Mutating a minibinder against a STAS domain-containing protein

The target was a STAS domain-containing protein from Micromonosporaceae.

Target sequence: MRTRDDGTIVLQPHGEVGLDAAVELRQTLVHLVRRVRPCRLVVDLAEVTSLDDINAGTLVAIVPVADEHGVAVFLDNSPAGVADLLCACGVPQQRLRPLPA

Starting minibinder: MSEREFRIKAFSFFFQVLWFLEEHGVDVRERYKRFRRIFSRFSKEDEEGLDLFYRLFRAYKRENLEEMIELFEEFLERLA

The predicted pose of the binder on its target:
Amino acid sequence: MRTRDDGTIVLQPHGEVGLDAAVELRQTLVHLVRRVRPCRLVVDLAEVTSLDDINAGTLVAIVPVADEHGVAVFLDNSPAGVADLLCACGVPQQRLRPLPA
Amino acid sequence: MSEREFRIKAFSFFFQVLWFLEEHGVDVRERYKRFRRIFSRFSKEDEEGLDLFYRLFRAYKRENLEEMIELFEEFLERLA
Repeated sequence: MRTRDDGTIVLQPHGEVGLDAAVELRQTLVHLVRRVRPCRLVVDLAEVTSLDDINAGTLVAIVPVADEHGVAVFLDNSPAGVADLLCACGVPQQRLRPLPA
Repeated sequence: MSEREFRIKAFSFFFQVLWFLEEHGVDVRERYKRFRRIFSRFSKEDEEGLDLFYRLFRAYKRENLEEMIELFEEFLERLA
């Protein structure tokens, strides 16, 4: 986890984001959205090789939940097909910033 | 809707239920741990599970904390 000069917090999970990561991901997002409350939170998916259904559901849910707390969540650099899946499950397109080309 | 899309949407909803409960002072940590272990058993082919899902959705929309807790526990017990 890193913080940019403008206060944006960036989370960059890597590899297989599966069932064993789900508790930590939820706890991290709860802390950031409820206590830290950055204006923007970026989840950078560039290094993700797979995303299981539980963690995908967490990412789908955190966007509207964080908005209620004044935290704009962006899901950046989704691998091929992941962005389409998240959009089909309800993430607004403006919150999905895919890899350039 | 594919089975994968169904599960992701359903889990997203359950996450929001747990978030709402936690904001109102309900300890959800063990409930989340139980839920993630068994959630893969939830299927759109499970008619009784779907009935619980829709009843929980209505309880959430009404912000009925007691009903939400009861239905969430019933859902966990069904899939266990």

All structures and outcomes described here came from computation, and none was measured in an experiment.

Step 1 mutated the binder's leucine 18 to glutamine, which was predicted to impair binding. Leu18 had no stable contact with the target, and the glutamine only grazed target Arg26. The interface offered little explanation, though the leucine may have supported the binder's own hydrophobic packing. The starting design remained the current lead.

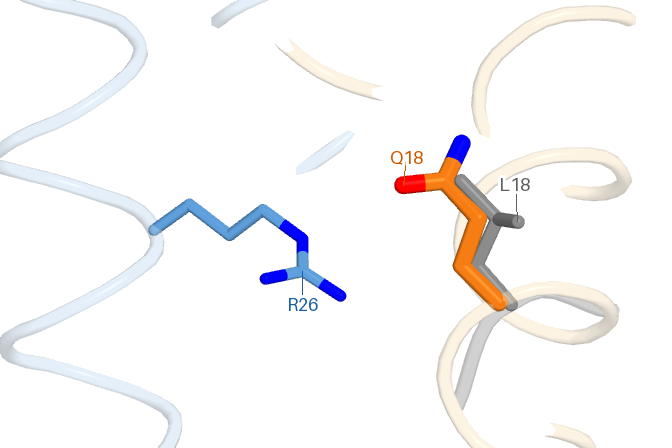
Leucine 18 to glutamine near target Arg26, with the old side chain in gray, the new one in orange and target residues in blue. Only one of the repeated predictions is pictured each time, with dashes for its possible hydrogen bonds; the text goes by what most predictions agree on, which may be fewer bonds.

Step 2 changed glutamate 23 to glutamine, and predicted binding was essentially unchanged. Both side chains, on the binder's first helix, hydrogen bonded to target His69, suggesting that this contact did not need a negative charge. The mutation was not kept.

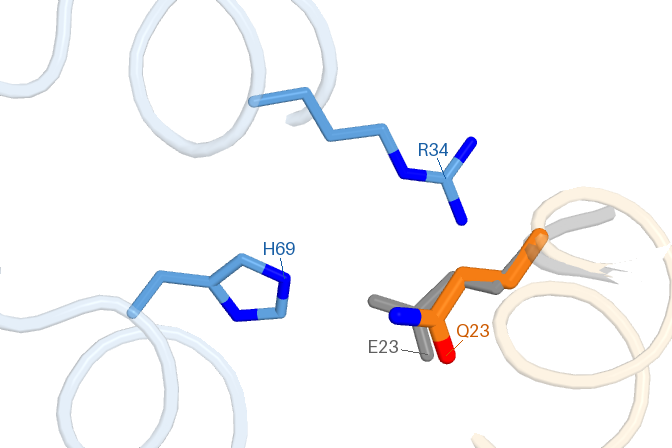
Glutamate 23 to glutamine, with target Arg34 and His69.

Step 3 combined glutamate 5 to arginine, phenylalanine 15 to alanine and lysine 33 to glutamate. The variant underperformed in silico and was dropped. The binder's Phe15 had rested against target Arg26, Thr58, Ala61 and Ile62, whereas alanine barely reached Ala61. Binder residue 33 largely withdrew from target Val23, while the new Arg5 added target Ala88 to its contact with Cys89. Lost packing was a plausible cause, but no single mutation could be blamed.

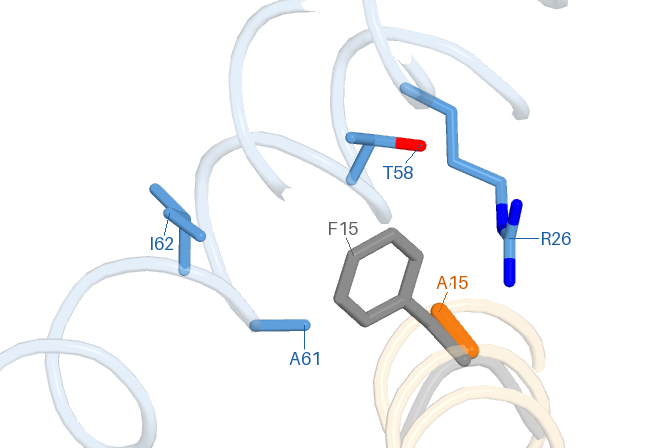
Phenylalanine 15 to alanine, with target Arg26, Thr58, Ala61 and Ile62.

In step 4, phenylalanine 15 to aspartate performed about as well as the current lead in silico. The aspartate gave up target Thr58 and Ile62, but still touched Ala61 and Arg26 and formed a salt bridge with the latter. The charge pair may have compensated for the missing ring. Phe15 was retained.

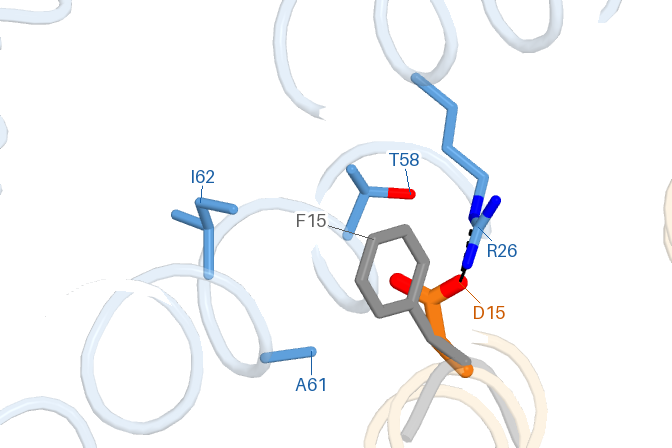
Phenylalanine 15 to aspartate, with target Arg26, Thr58, Ala61 and Ile62.

Step 5, arginine 4 to tyrosine, was predicted to impair binding severely. Near the start of the binder's first helix, Arg4 had formed a salt bridge with target Asp53, hydrogen bonded to the backbone of Leu51 and packed against Leu85. With tyrosine the binder adopted a different pose, in which the new residue met target Pro92 and the backbone of Gly90. The long, positively charged arginine probably helped fix the original orientation, and it stayed.

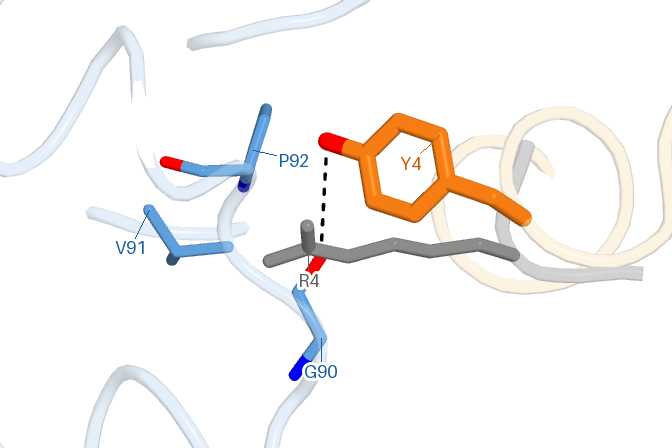
Arginine 4 to tyrosine, with the old binder overlaid on the new pose beside target Gly90, Val91 and Pro92.

Step 6 mutated arginine 36 to phenylalanine, which underperformed in silico. On the binder's second helix, Arg36 had touched target Val23, and the ring reached Leu19, Ala22 and Ile54 as well. However, the binder's Tyr32 lost its contacts with target Ala22 and Val23. The rigid ring may have suited this hydrophobic patch chemically while crowding its neighbor. It was not adopted.

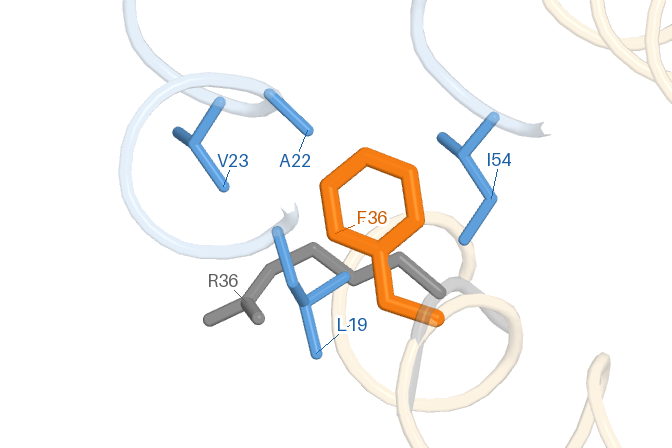
Arginine 36 to phenylalanine, with target Leu19, Ala22, Val23 and Ile54.

Step 7 brought together glutamate 5 to tyrosine, isoleucine 8 to methionine and arginine 36 to phenylalanine. This design fell far behind the current lead in silico and was discarded. Tyr5 still touched target Cys89, Met8 added Gly57 to the isoleucine's contacts, and Phe36 spread from target Gly18 to Ile54. Meanwhile, the binder's Arg7 lost its salt bridge to target Asp53, and Arg4 its hydrogen bond to Leu51. The substitutions may jointly have unsettled the start of the first helix.

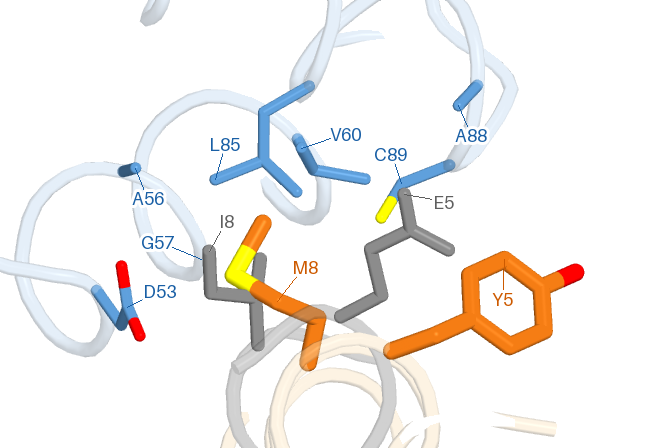
Isoleucine 8 to methionine and glutamate 5 to tyrosine, with target residues including Asp53, Gly57, Leu85 and Cys89.

In step 8, leucine 76 to valine was predicted to improve binding. This position lay in the binder's fourth helix, and neither residue made a lasting contact with the target. The contacts therefore did not explain the gain, which may have come indirectly from how the helices packed together. The Val76 design became the current lead.

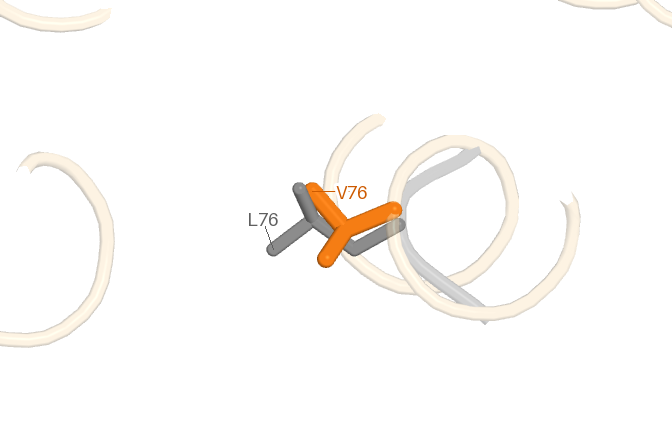
Leucine 76 to valine, with no target residue close enough to be drawn.

Step 9 introduced phenylalanine 11 to tyrosine, glutamine 16 to alanine and phenylalanine 39 to arginine. Together they were predicted to impair binding greatly. Binder residue 11 kept target Ile54 but exchanged Gly57 for Asp53, and Ala16 lost the glutamine's packing on target Ala61 and Val65. Arg39 formed a salt bridge with target Asp52 in place of the ring's contact with Ile54. The new charge pair perhaps failed to repay the lost packing, although the effects could not be separated. None was kept.

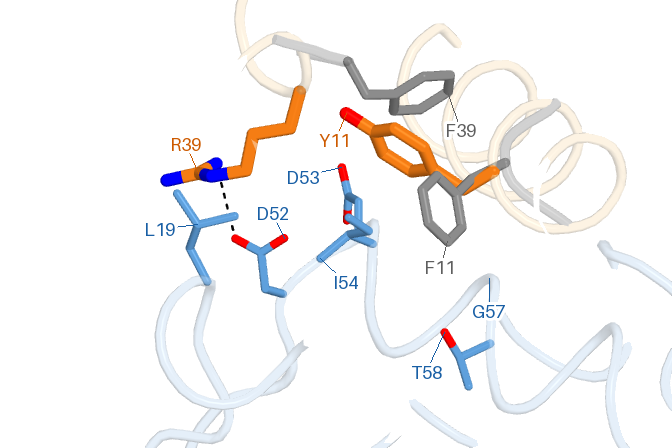
Phenylalanine 11 to tyrosine and phenylalanine 39 to arginine, with target residues including Asp52, Asp53, Ile54 and Gly57.

Step 10 tested arginine 7 to phenylalanine, glutamate 23 to aspartate and leucine 79 to methionine, a set that underperformed in silico. Phe7 packed against target Asp53 and Ile54 but could not reproduce the arginine's salt bridge, and the binder's Arg4 lost its hydrogen bond to target Leu51. The binder's Asp23 left target His69 to pair with Arg34, while residue 79 stayed off the interface. Removing a positive charge beside target Asp53 was one possible cause. The current lead stood.

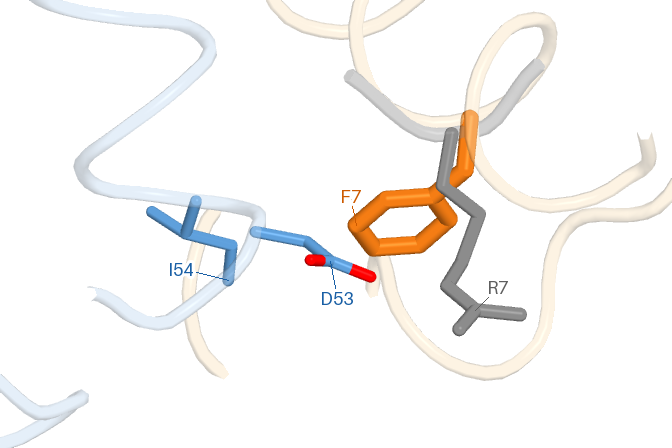
Arginine 7 to phenylalanine, with target Asp53 and Ile54.

Step 11 applied leucine 18 to glutamine again, now alongside Val76, and the predicted impairment was large. The glutamine hydrogen bonded to target Arg26. Elsewhere, the binder's Gln16 and Trp19 lost target Val65 and Ile62, respectively, and its Tyr32 lost a hydrogen bond to target Ala22. As in step 1, the cost may have arisen within the binder, from a polar residue replacing a hydrophobic one. Leu18 stayed.

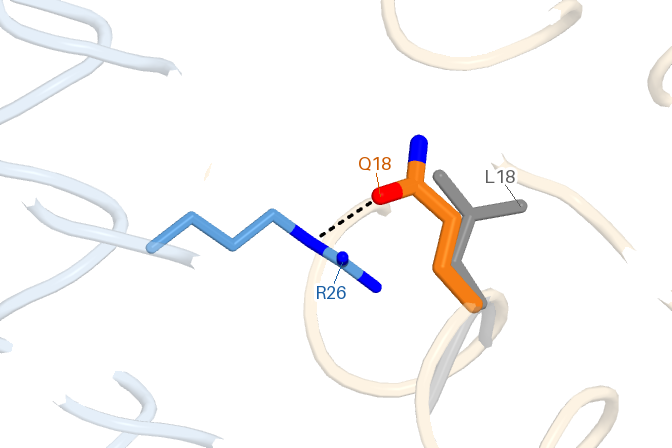
Leucine 18 to glutamine in the Val76 design, with target Arg26.

Step 12 combined phenylalanine 11 to glycine, glutamate 73 to aspartate and alanine 80 to serine. The variant outperformed the current lead in silico and replaced it. Phe11 had covered target Ile54 and Gly57, while glycine only brushed Gly57. The binder's Tyr32 and Phe35 now reached target Ile54, and its Arg36 reached target Ala22, so removing the ring may have let the second helix settle closer. Positions 73 and 80 made no stable target contact, but their contribution could not be excluded. The contacts lost in step 11 disappeared here too, so those losses alone did not account for either outcome.

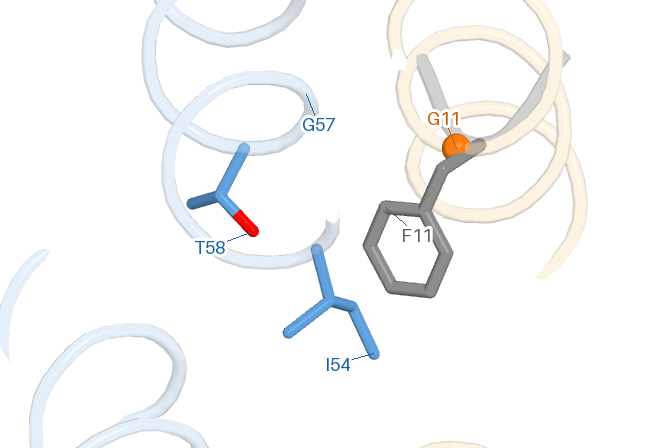
Phenylalanine 11 to glycine, with target Ile54, Gly57 and Thr58.

Step 13 made the mutations isoleucine 8 to methionine, leucine 18 to methionine and arginine 36 to lysine. They were predicted to impair binding and were not carried forward. Met8 added target Leu86 to its contacts, Lys36 added target Leu19 and Ile54, and Met18, like the leucine, scarcely met target Arg26. The binder's Glu5 and Glu23 lost target Cys89 and His69, respectively. Broader contact again brought no benefit, and the cause remained unresolved.

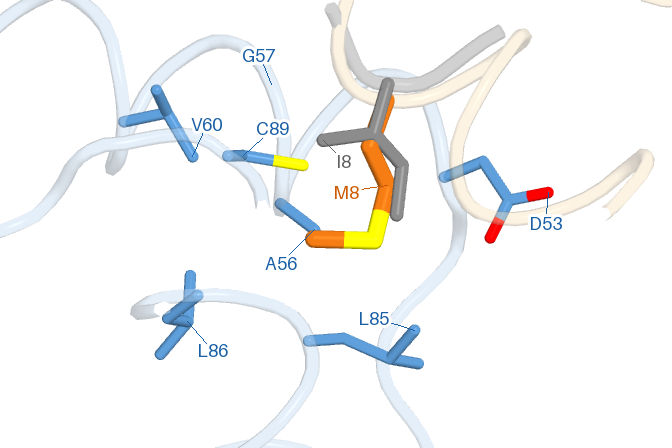
Isoleucine 8 to methionine, with target residues including Asp53, Ala56, Leu85, Leu86 and Cys89.

In step 14, arginine 36 to isoleucine made no appreciable difference to predicted binding. The isoleucine kept target Ala22 and traded Val23 for Ile54, which the binder's Tyr32 stopped touching. This looked like a redistribution of packing, and suggested that the position did not require a charge. Arg36 was retained.

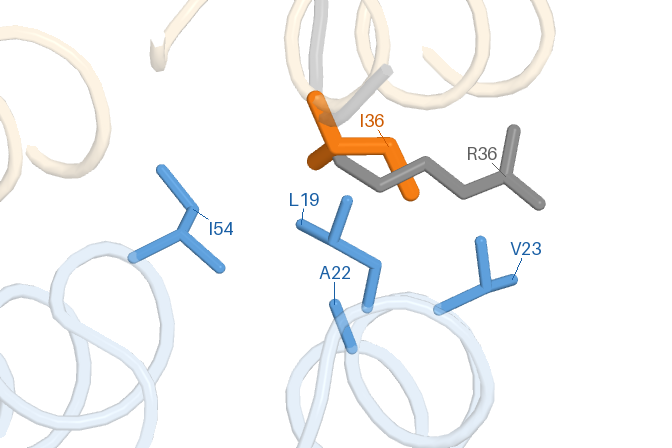
Arginine 36 to isoleucine, with target Leu19, Ala22, Val23 and Ile54.

Step 15 tried glutamate 5 to arginine alone, which ran level with the current lead in silico. The arginine kept target Cys89 and added Ala88. Neither side chain formed a salt bridge with the target, which may explain why reversing the charge mattered so little. The mutation was not adopted.

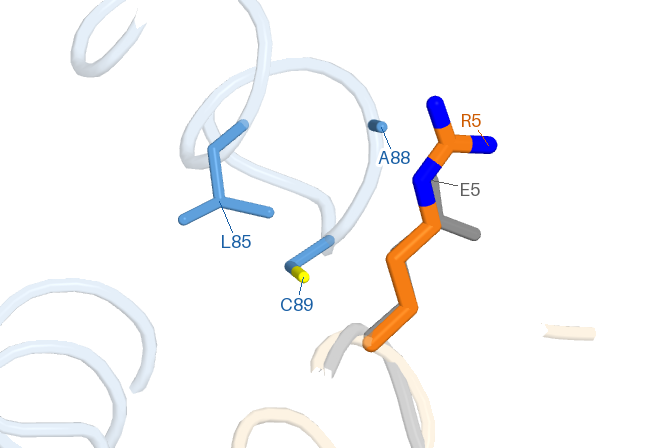
Glutamate 5 to arginine, with target Leu85, Ala88 and Cys89.

Step 16, tryptophan 19 to tyrosine, left predicted binding about the same. The binder's Trp19 had lain against target Val30, Val33, Arg34, Val65 and His69. Tyrosine lost Val33 and a backbone hydrogen bond involving Arg34, but hydrogen bonded to His69, while the binder's Glu23 switched from target His69 to Arg34. A smaller aromatic ring seemed sufficient for this largely hydrophobic site. The current lead was unchanged.

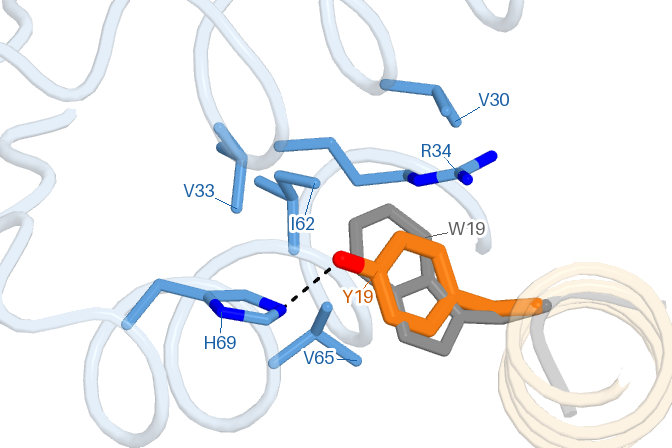
Tryptophan 19 to tyrosine, with target Val30, Val33, Arg34, Ile62, Val65 and His69.

Step 17 grouped serine 12 to leucine, glutamate 23 to proline and phenylalanine 35 to tyrosine. The design underperformed by a wide margin in silico and was set aside. Leu12 kept target Val60 and Ala61 but lost Gly57, Pro23 touched target Arg34 instead of hydrogen bonding to His69, and Tyr35 stayed on target Ile54. Leucine may have been too bulky where the helices met, and proline may have distorted the binder's first helix, but neither was tested alone.

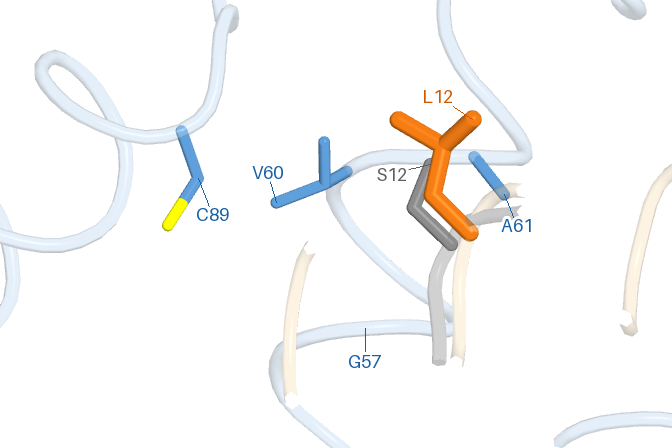
Serine 12 to leucine, with target Gly57, Val60, Ala61 and Cys89.

In step 18, glutamate 23 to aspartate was predicted to be roughly neutral for binding. The shorter side chain exchanged the hydrogen bond to target His69 for a salt bridge with target Arg34, apparently an even trade. This hinted that the other mutations in step 10 were behind that result, although the background had since changed. The glutamate stayed.

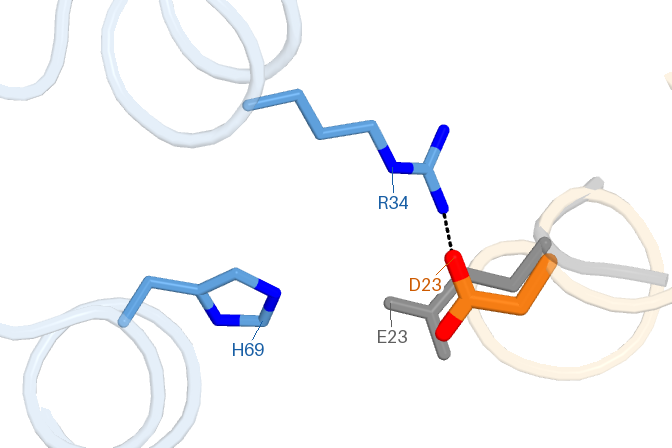
Glutamate 23 to aspartate, with target Arg34 and His69.

Step 19 combined lysine 9 to leucine, tryptophan 19 to phenylalanine and tyrosine 32 to phenylalanine. The result was on a par with the current lead in silico and was not kept. Leu9 still touched target Cys89, and both new rings preserved their predecessors' packing, suggesting that nonpolar surface mattered most at these positions. Backbone hydrogen bonds involving target Arg34 and Leu51 were lost, while others appeared at target Ala61 and Leu19.

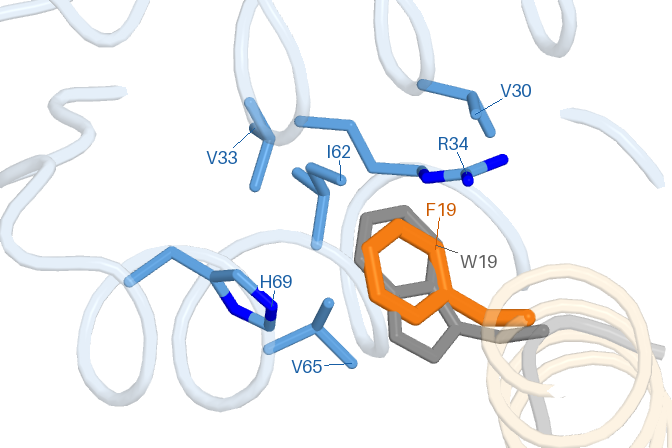
Tryptophan 19 to phenylalanine, with target Val30, Val33, Arg34, Ile62, Val65 and His69.

The best design overall came from step 12 and carried Gly11, Asp73, Val76 and Ser80. It far outperformed the starting design in silico, and its interface was predicted with confidence.

Final minibinder: MSEREFRIKAGSFFFQVLWFLEEHGVDVRERYKRFRRIFSRFSKEDEEGLDLFYRLFRAYKRENLEEMIELFDEFVERLS

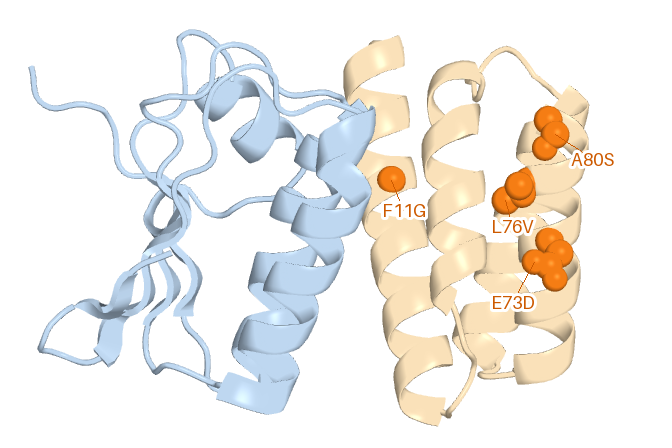
The final complex, with the target in pale blue, the binder in pale orange and side chains that differ from the start as orange spheres.

For this target, the predictions favored a first helix with charged contacts near both ends and packing between them. The binder's Arg4 and Arg7 paired with target Asp53, with the clearest evidence for arginine at position 4, and the binder's Glu22 paired with target Arg26 and Arg34. In between, binder Ile8 sat against target Ala56, Leu85 and Cys89, and the small Ser12 against target Gly57, Val60 and Ala61. Binder position 15 accepted a ring or an acid that paired with target Arg26, position 19 accepted any of the aromatics tried, and position 23 took glutamate, glutamine or aspartate.

On the second helix, the favored arrangement placed the binder's rings at 32, 35 and 39 on target Ile54, with glycine at binder position 11 apparently leaving them room. Arginine or isoleucine served at 36, beside target Ala22. Away from the interface, the predictions preferred leucine at 18 and valine at 76.

They argued against tyrosine at binder position 4, glutamine at 18 and phenylalanine at 36. Methionine at 8, leucine at 12, proline at 23 and the replacement of Arg7 or Phe39 were also suspect, though seen only in combinations. Extra contacts alone were a poor guide to predicted binding.